Fitting a nanobody to the BrnT toxin

A binder has to cover greasy side chains closely while leaving no polar backbone group stranded without a partner. This site on a BrnT family toxin from Hyphomicrobiales posed both problems, with aromatic and aliphatic residues spread over its strands and a helix, and a short alanine-glycine turn offering little but backbone.

Target sequence: MGQNATCSWHDEKREIVFRSRGIDFADLEAFFCDSQAIVRLDDRRDYGEQRFNMLAREFGVVLNITFTPRAGRYHLISARIANRKEREIYAEAKR

Starting nanobody (VHH): QVQLQESGGGLVQAGGSLRLSCAGSGRISSFLYVAWFRQAPGKEREFVSSIFIGNNATVYRDSVKGRFTIARDNAANAVYLQMNSLKPEDTAVYYCAAEEQGSDTYYWGQGTQVTVSS

The two are predicted to dock like this:
Amino acid sequence: MGQNATCSWHDEKREIVFRSRGIDFADLEAFFCDSQAIVRLDDRRDYGEQRFNMLAREFGVVLNITFTPRAGRYHLISARIANRKEREIYAEAKR
Amino acid sequence: QVQLQESGGGLVQAGGSLRLSCAGSGRISSFLYVAWFRQAPGKEREFVSSIFIGNNATVYRDSVKGRFTIARDNAANAVYLQMNSLKPEDTAVYYCAAEEQGSDTYYWGQGTQVTVSS
């Protein structure tokens, strides 16, 4: 189990996502400060806890981050670059 | 020990509105999130809505989206849930919950009854 001030993760998942997508969970704290972020409930199937998908931008990129709040941190489940539809949704929700 | 307190519940006719408030002895800014759950008789507690304190992002279960609004009231140090276009299926005890940022501390309120008559 890895963590920083804002996020936590399983170290094995961190390695997999980094090697396959170039996204390091340890760098994702800033995405949770994006005031334009869009968060939706991921309520398909019984997860046993509430899971969320967030579209957020930082470092010039929009990510889709899957997380669940746990033990005072955002526990990171997965992260990927937002696809074209998701980038359009993010841009159109501007405030 | 910090406790959350809900208020604003009551009896209302279908199509009506209520505003629930969630306040506690601690500062809202110390929380990771504030969330609303509800439980109808004989059913499991279900997620309704949340607000994430760090970015103010809001989330709604699909059945309440467009009808319910969650927001912070910084002046009152509270989070409220504005419930519009209420339906009998919204009848439940509503609970607020919050998780302290950076610790294992989690708070639930005692609940407030919302009853929507047809």

Residues are numbered sequentially along each chain, without an antibody numbering scheme. Every structure and outcome here came from computation, not from a lab measurement. A script chose each substitution and applied it to the template, the leading design at that point.

Design 1. Predicted affinity after V59I turned out far lower, and the template was kept. The binder's Val59, in CDR2, had nestled among the target's Val39, Arg40, Leu41 and Phe52. With isoleucine, the complex could not be modelled reliably. The substitution added only one carbon, which suggests that valine already filled the available space.

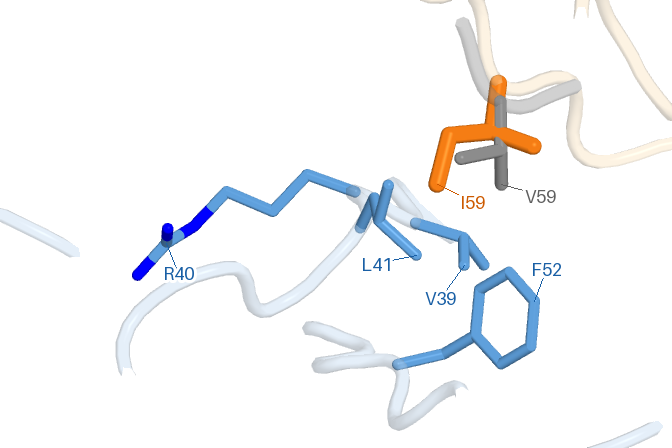
V59I beside the target's Val39, Arg40, Leu41 and Phe52, with the old side chain gray, the new one orange and target residues blue. Dashes in these pictures mark polar contacts in a single prediction; a bond that most other predictions lack is treated as absent in the text.

Design 2. L32Y was strongly unfavorable for predicted binding and was dropped. In CDR1, the binder's Leu32 had rested against the target's Gly72, Arg73 and Tyr74, with a backbone hydrogen bond to Tyr74. The tyrosine variant gave no trustworthy binding arrangement. A long, rigid ring may have been hard to accommodate where the two chains came so close.

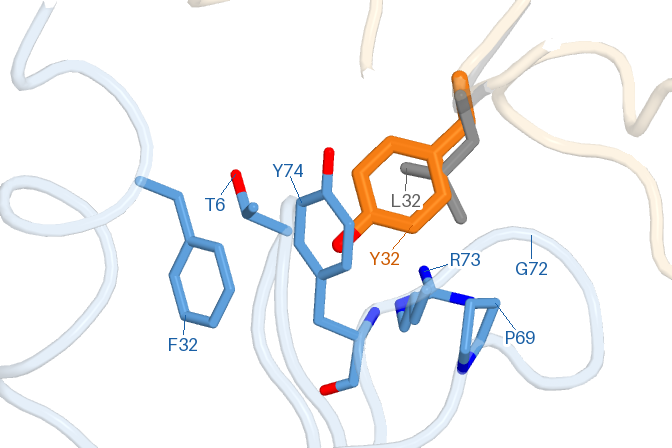
L32Y laid onto the earlier design's pose, near the target's Pro69, Gly72, Arg73 and Tyr74.

Design 3. Set against the template, S50L was predicted to be far superior, and it became the new template. The binder's Ser50, in CDR2, had only grazed the target's Phe52. Leucine leaned on that ring, while the binder's framework residue Phe47 lost its own contact with it. Replacing a small hydroxyl side chain with hydrocarbon plausibly gave the aromatic surface a more compatible neighbor.

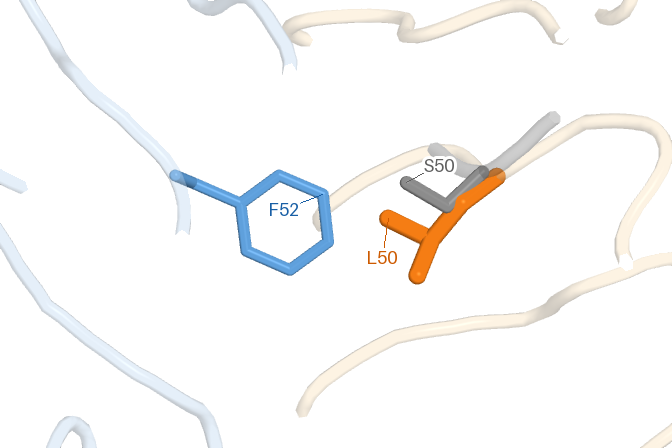
S50L next to the target's Phe52.

Design 4. D104A improved predicted binding and was carried forward alongside S50L. Position 104, in the binder's CDR3, lay against the target's Ala71 both before and after, so the contacts alone did not explain the gain. One possibility is that aspartate paid to shed water beside a methyl group that could offer its charge nothing, a cost alanine avoided.

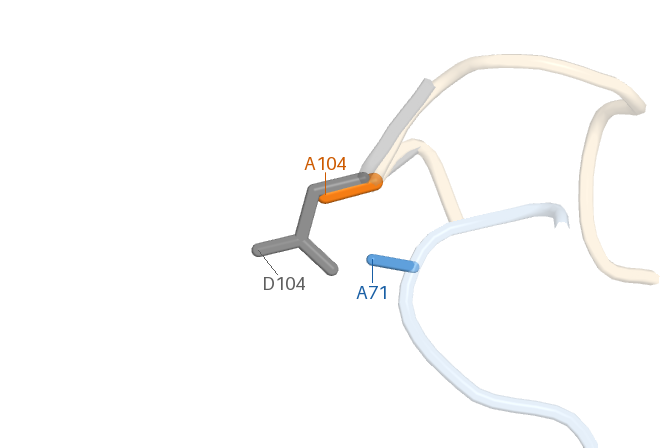
D104A next to the target's Ala71.

Design 5. Computed affinity following Y33K came out far lower, so tyrosine stayed. The binder's Tyr33, in CDR1, had lain against the target's Pro69, a favorable kind of pairing between an aromatic ring and a proline. No dependable pose emerged with lysine, whose flexible, charged side chain was probably a poor replacement for that flat surface.

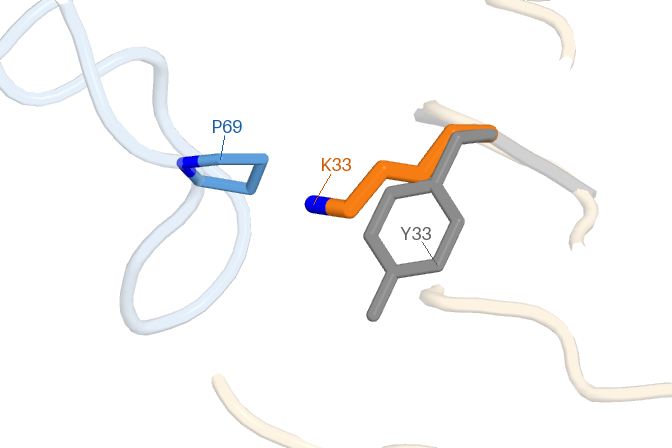
Y33K laid onto the earlier design's pose, beside the target's Pro69.

Design 6. F52V was very unfavorable for modelled binding and was discarded. The binder's Phe52, in CDR2, had spanned the target's Val39, Phe67, Pro69, Tyr74 and its own, coincidentally numbered, Phe52. Valine reached only Tyr74. Contacts shifted elsewhere too, with the binder's Ala57 meeting the target's Ala37 and its Ala104 leaving the target's Ala71. Valine was hydrophobic, but apparently too small to cover this largely aromatic patch.

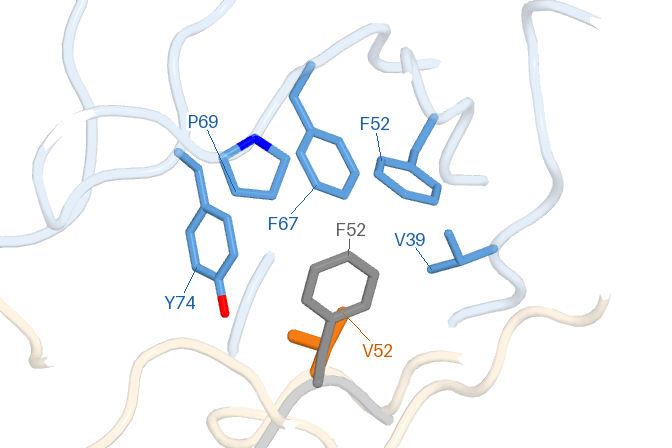
F52V among the target's Val39, Phe52, Phe67, Pro69 and Tyr74.

Design 7. The L50V variant was essentially indistinguishable from the template in predicted binding, and leucine was retained. Valine sat against the target's Phe52, which leucine only brushed in this comparison, while the binder's Phe52 lost touch with the target's Val39. Since both aliphatic residues did well relative to serine, nonpolar character at position 50 seemed to matter more than exact shape.

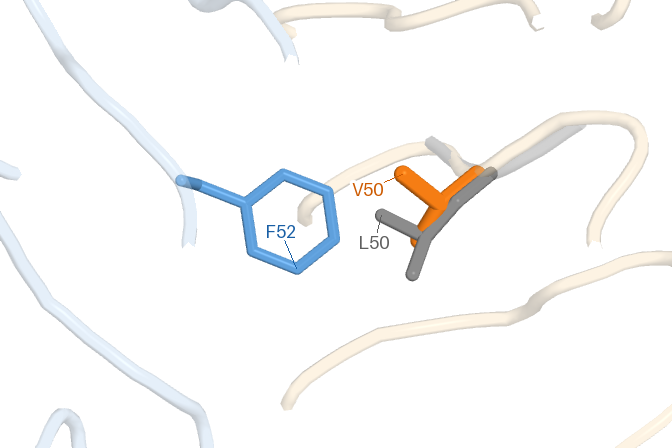
L50V next to the target's Phe52.

Design 8. F52N sharply weakened predicted binding and was not kept. The binder's ring had covered the hydrophobic patch around the target's Phe52, Phe67 and Tyr74, and with asparagine the nanobody could not be placed with any certainty. A small polar amide offered neither the area nor the chemistry of phenylalanine. Together with the valine result, this pointed to a need for a large nonpolar group.

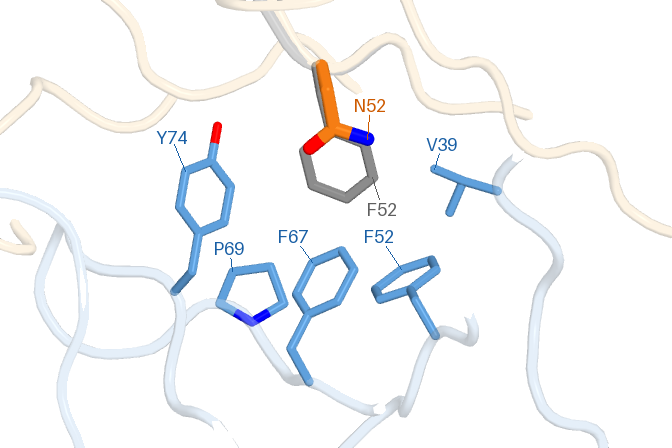
F52N laid onto the earlier design's pose, among the target's Val39, Phe52, Phe67, Pro69 and Tyr74.

Design 9. Predicted affinity with G102Y was lower, leaving the template unchanged. The binder's Gly102, in CDR3, had made a backbone-to-backbone hydrogen bond with the target's Gly72. Tyrosine preserved it and added contacts with the target's Ala5 and Thr6, so the contact pattern gave no reason for the decline. Glycine can adopt backbone angles that strain other residues, and the loop may have relied on that freedom.

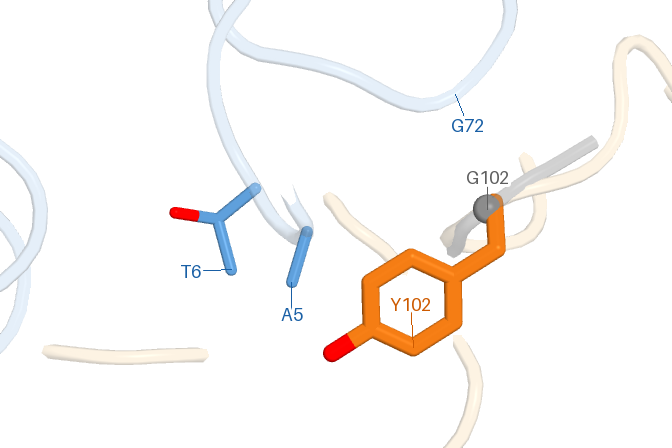
G102Y with the target's Ala5, Thr6 and Gly72.

Design 10. V59Y was highly unfavorable for computed binding, and valine remained. In the template, the binder's Val59 touched the target's Val39, Leu41 and Phe52. Tyrosine lay against Arg40 and Leu41 but gave up Val39 and Phe52, as though the ring could not enter the same recess. As with isoleucine, a larger side chain appeared not to fit.

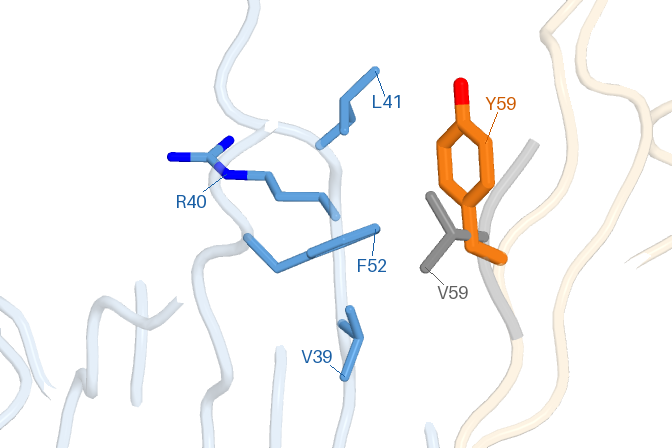
V59Y beside the target's Val39, Arg40, Leu41 and Phe52.

Design 11. Compared with the template, E99W was predicted to be far inferior and was set aside. The binder's Glu99, in CDR3, had hydrogen-bonded to the backbone of the target's Ala71 and Gly72 while resting on Gly72. Tryptophan yielded no credible model of the complex. A carboxylate can accept hydrogen bonds from a turn's exposed amides, whereas an indole cannot, and the added bulk may have compounded the loss.

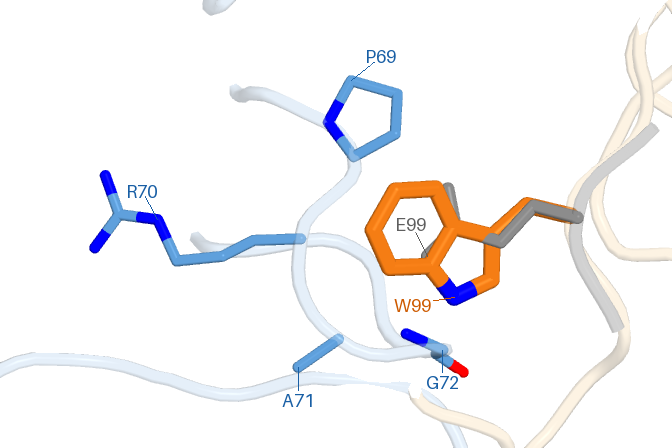
E99W at the target's Pro69, Arg70, Ala71 and Gly72.

Design 12. G54I improved modelled binding and joined S50L and D104A in the template. The binder's Gly54, in CDR2, had scarcely reached the target's Phe32, Cys33 and Tyr74, and isoleucine settled against all of them. The binder's Asn55 traded its contacts with Phe32 and Cys33 for a hydrogen bond to the Phe32 backbone, and its Leu32 regained the backbone bond to Tyr74. Isoleucine probably filled a vacant hydrophobic space between the target's helix and strand.

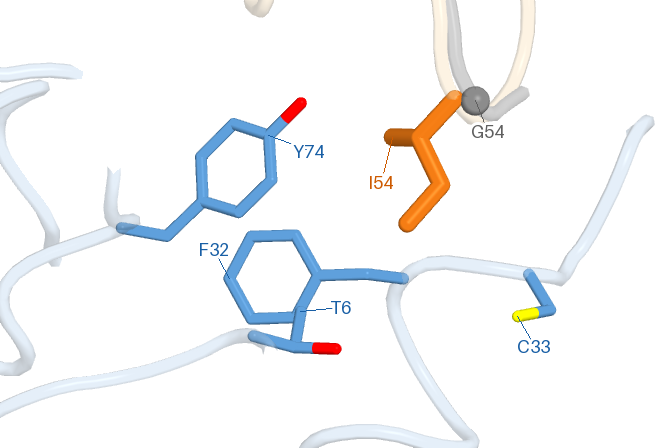
G54I among the target's Thr6, Phe32, Cys33 and Tyr74.

Design 13. Expected affinity after I54F turned out much lower, so isoleucine stayed. Phenylalanine kept the target's Phe32 and Tyr74 but exchanged Cys33 for Met54. The binder's Asn55 moved its hydrogen bond from the target's Phe32 to the Asp34 backbone, and the binder's Leu32 lost the target's Pro69. These shifts suggested that the ring was too large or too flat for the space and displaced its neighbors.

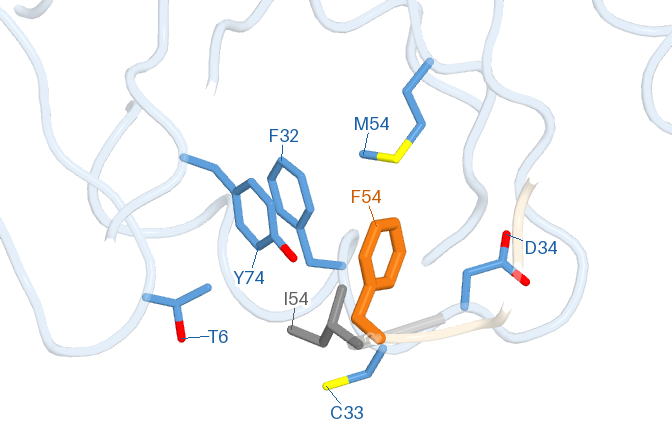
I54F with the target's Phe32, Cys33, Asp34, Met54 and Tyr74.

Design 14. S103V was roughly neutral for predicted binding and was not adopted. The binder's Ser103, in CDR3, had shared a backbone-to-backbone hydrogen bond with the target's Gly72. Valine lacked that bond and only skimmed Ala71 and Gly72. The bond apparently contributed little, perhaps because the binder's Glu99 and Gly102 already held the same turn.

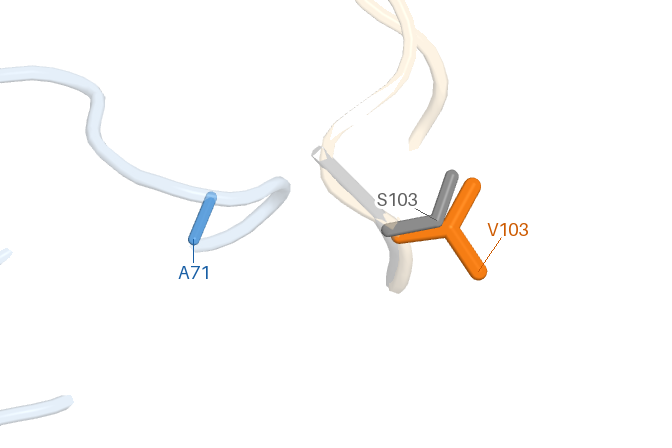
S103V near the target's Ala71.

Design 15. Measured against the template by prediction alone, G102E was inferior, and glycine was kept. The binder's Glu102 maintained the backbone bond to the target's Gly72, while its neighbor Ser103 lost its own. That loss had been harmless in design 14, making it a weak explanation. With tyrosine and glutamate both faring worse, the likelier reading was that this position preferred no side chain.

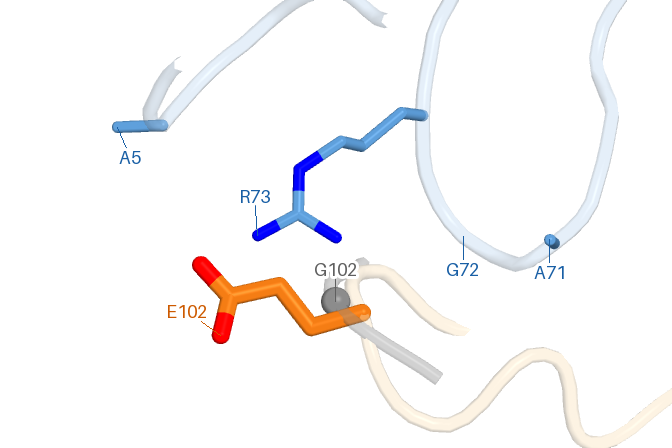
G102E with the target's Ala5, Ala71, Gly72 and Arg73.

Design 16. L32Q greatly weakened computed binding and was rejected. Glutamine stayed against the target's Gly72, Arg73 and Tyr74 and hydrogen-bonded to the Arg73 backbone, but lost leucine's contact with Pro69 and the backbone bond to Tyr74. The binder's Lys65 also came near the target's like-charged Arg40. Taken with the tyrosine variant, this suggested that the spot suited a medium-sized aliphatic group, for which a new polar bond was no compensation.

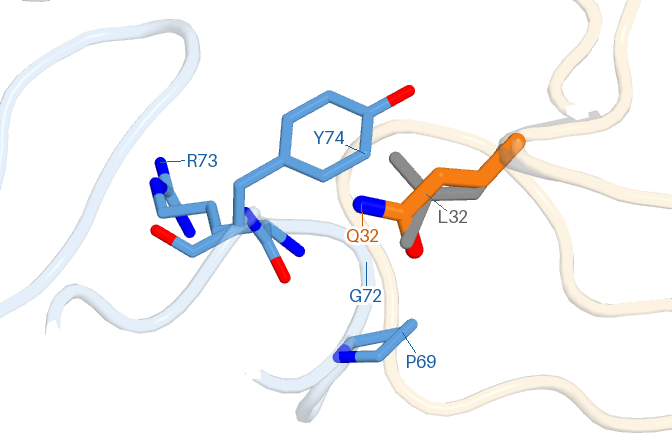
L32Q beside the target's Pro69, Gly72, Arg73 and Tyr74.

Design 17. Predicted affinity following Q101S was about unchanged, and the template stood. At this CDR3 position of the binder, glutamine and serine alike made only glancing contact with the target's Gly72. Shortening a side chain that was hardly engaged presumably had little to disturb.

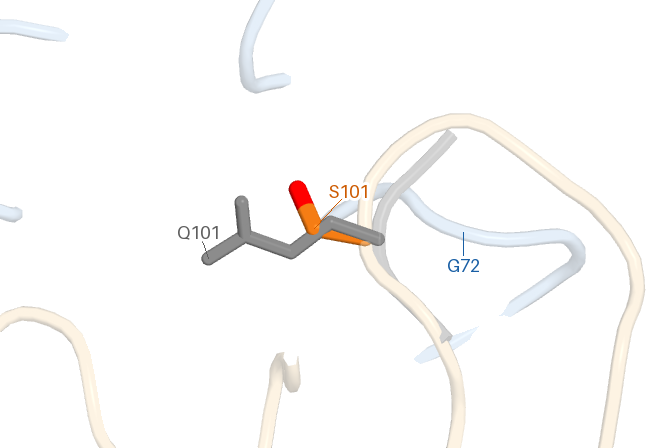
Q101S near the target's Gly72.

Design 18. S103Q was approximately neutral for modelled binding, so serine remained. Like valine, glutamine gave up the backbone bond to the target's Gly72 and sat loosely by Ala71 and Gly72. The binder's Lys65 again approached the target's Arg40, this time without an evident penalty, which made that repulsion a doubtful cause of the result in design 16.

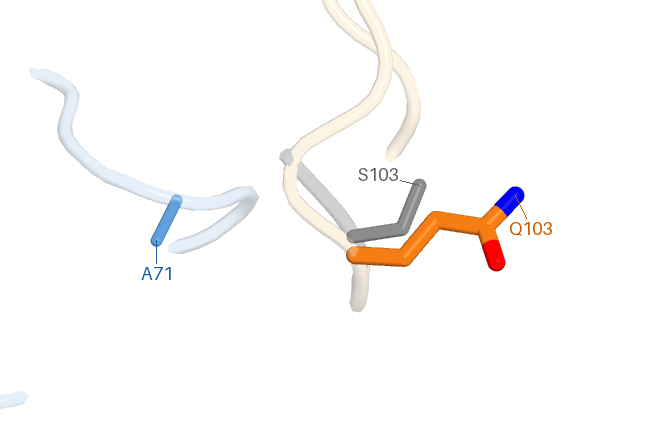
S103Q near the target's Ala71.

The best design overall was design 12, carrying S50L+G54I+D104A. It was predicted to bind far better than the starting nanobody, and its interface was modelled with confidence.

Final nanobody: QVQLQESGGGLVQAGGSLRLSCAGSGRISSFLYVAWFRQAPGKEREFVSLIFIINNATVYRDSVKGRFTIARDNAANAVYLQMNSLKPEDTAVYYCAAEEQGSATYYWGQGTQVTVSS

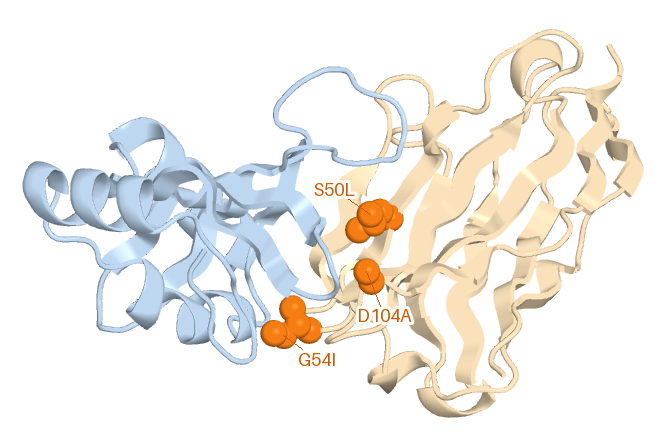
The whole final complex, with the target pale blue, the binder pale orange and the side chains of S50L+G54I+D104A as orange spheres.

The predictions favored a binder whose hydrophobic side chains were closely matched in size to the target's surface. In CDR2, that meant phenylalanine at 52 over the target's Phe52, Phe67, Pro69 and Tyr74, a compact valine at 59 by Val39 and Leu41, leucine or valine at 50, and isoleucine at 54 against Phe32 and Cys33. In CDR1, they favored Leu32 along the target's Gly72 to Tyr74 and the Tyr33 ring on Pro69. At the target's Ala71-Gly72 turn, they favored the binder's hydrogen-bonding Glu99, a glycine at 102 and an uncharged alanine at 104, while positions 101 and 103 tolerated the substitutions tried.

The things to avoid, by these predictions, were extra bulk at binder position 59, aromatic rings at 32, 54 and 99, a smaller residue at 52, side chains at 102, and polar or charged replacements for the nonpolar contacts at 32, 33 and 52.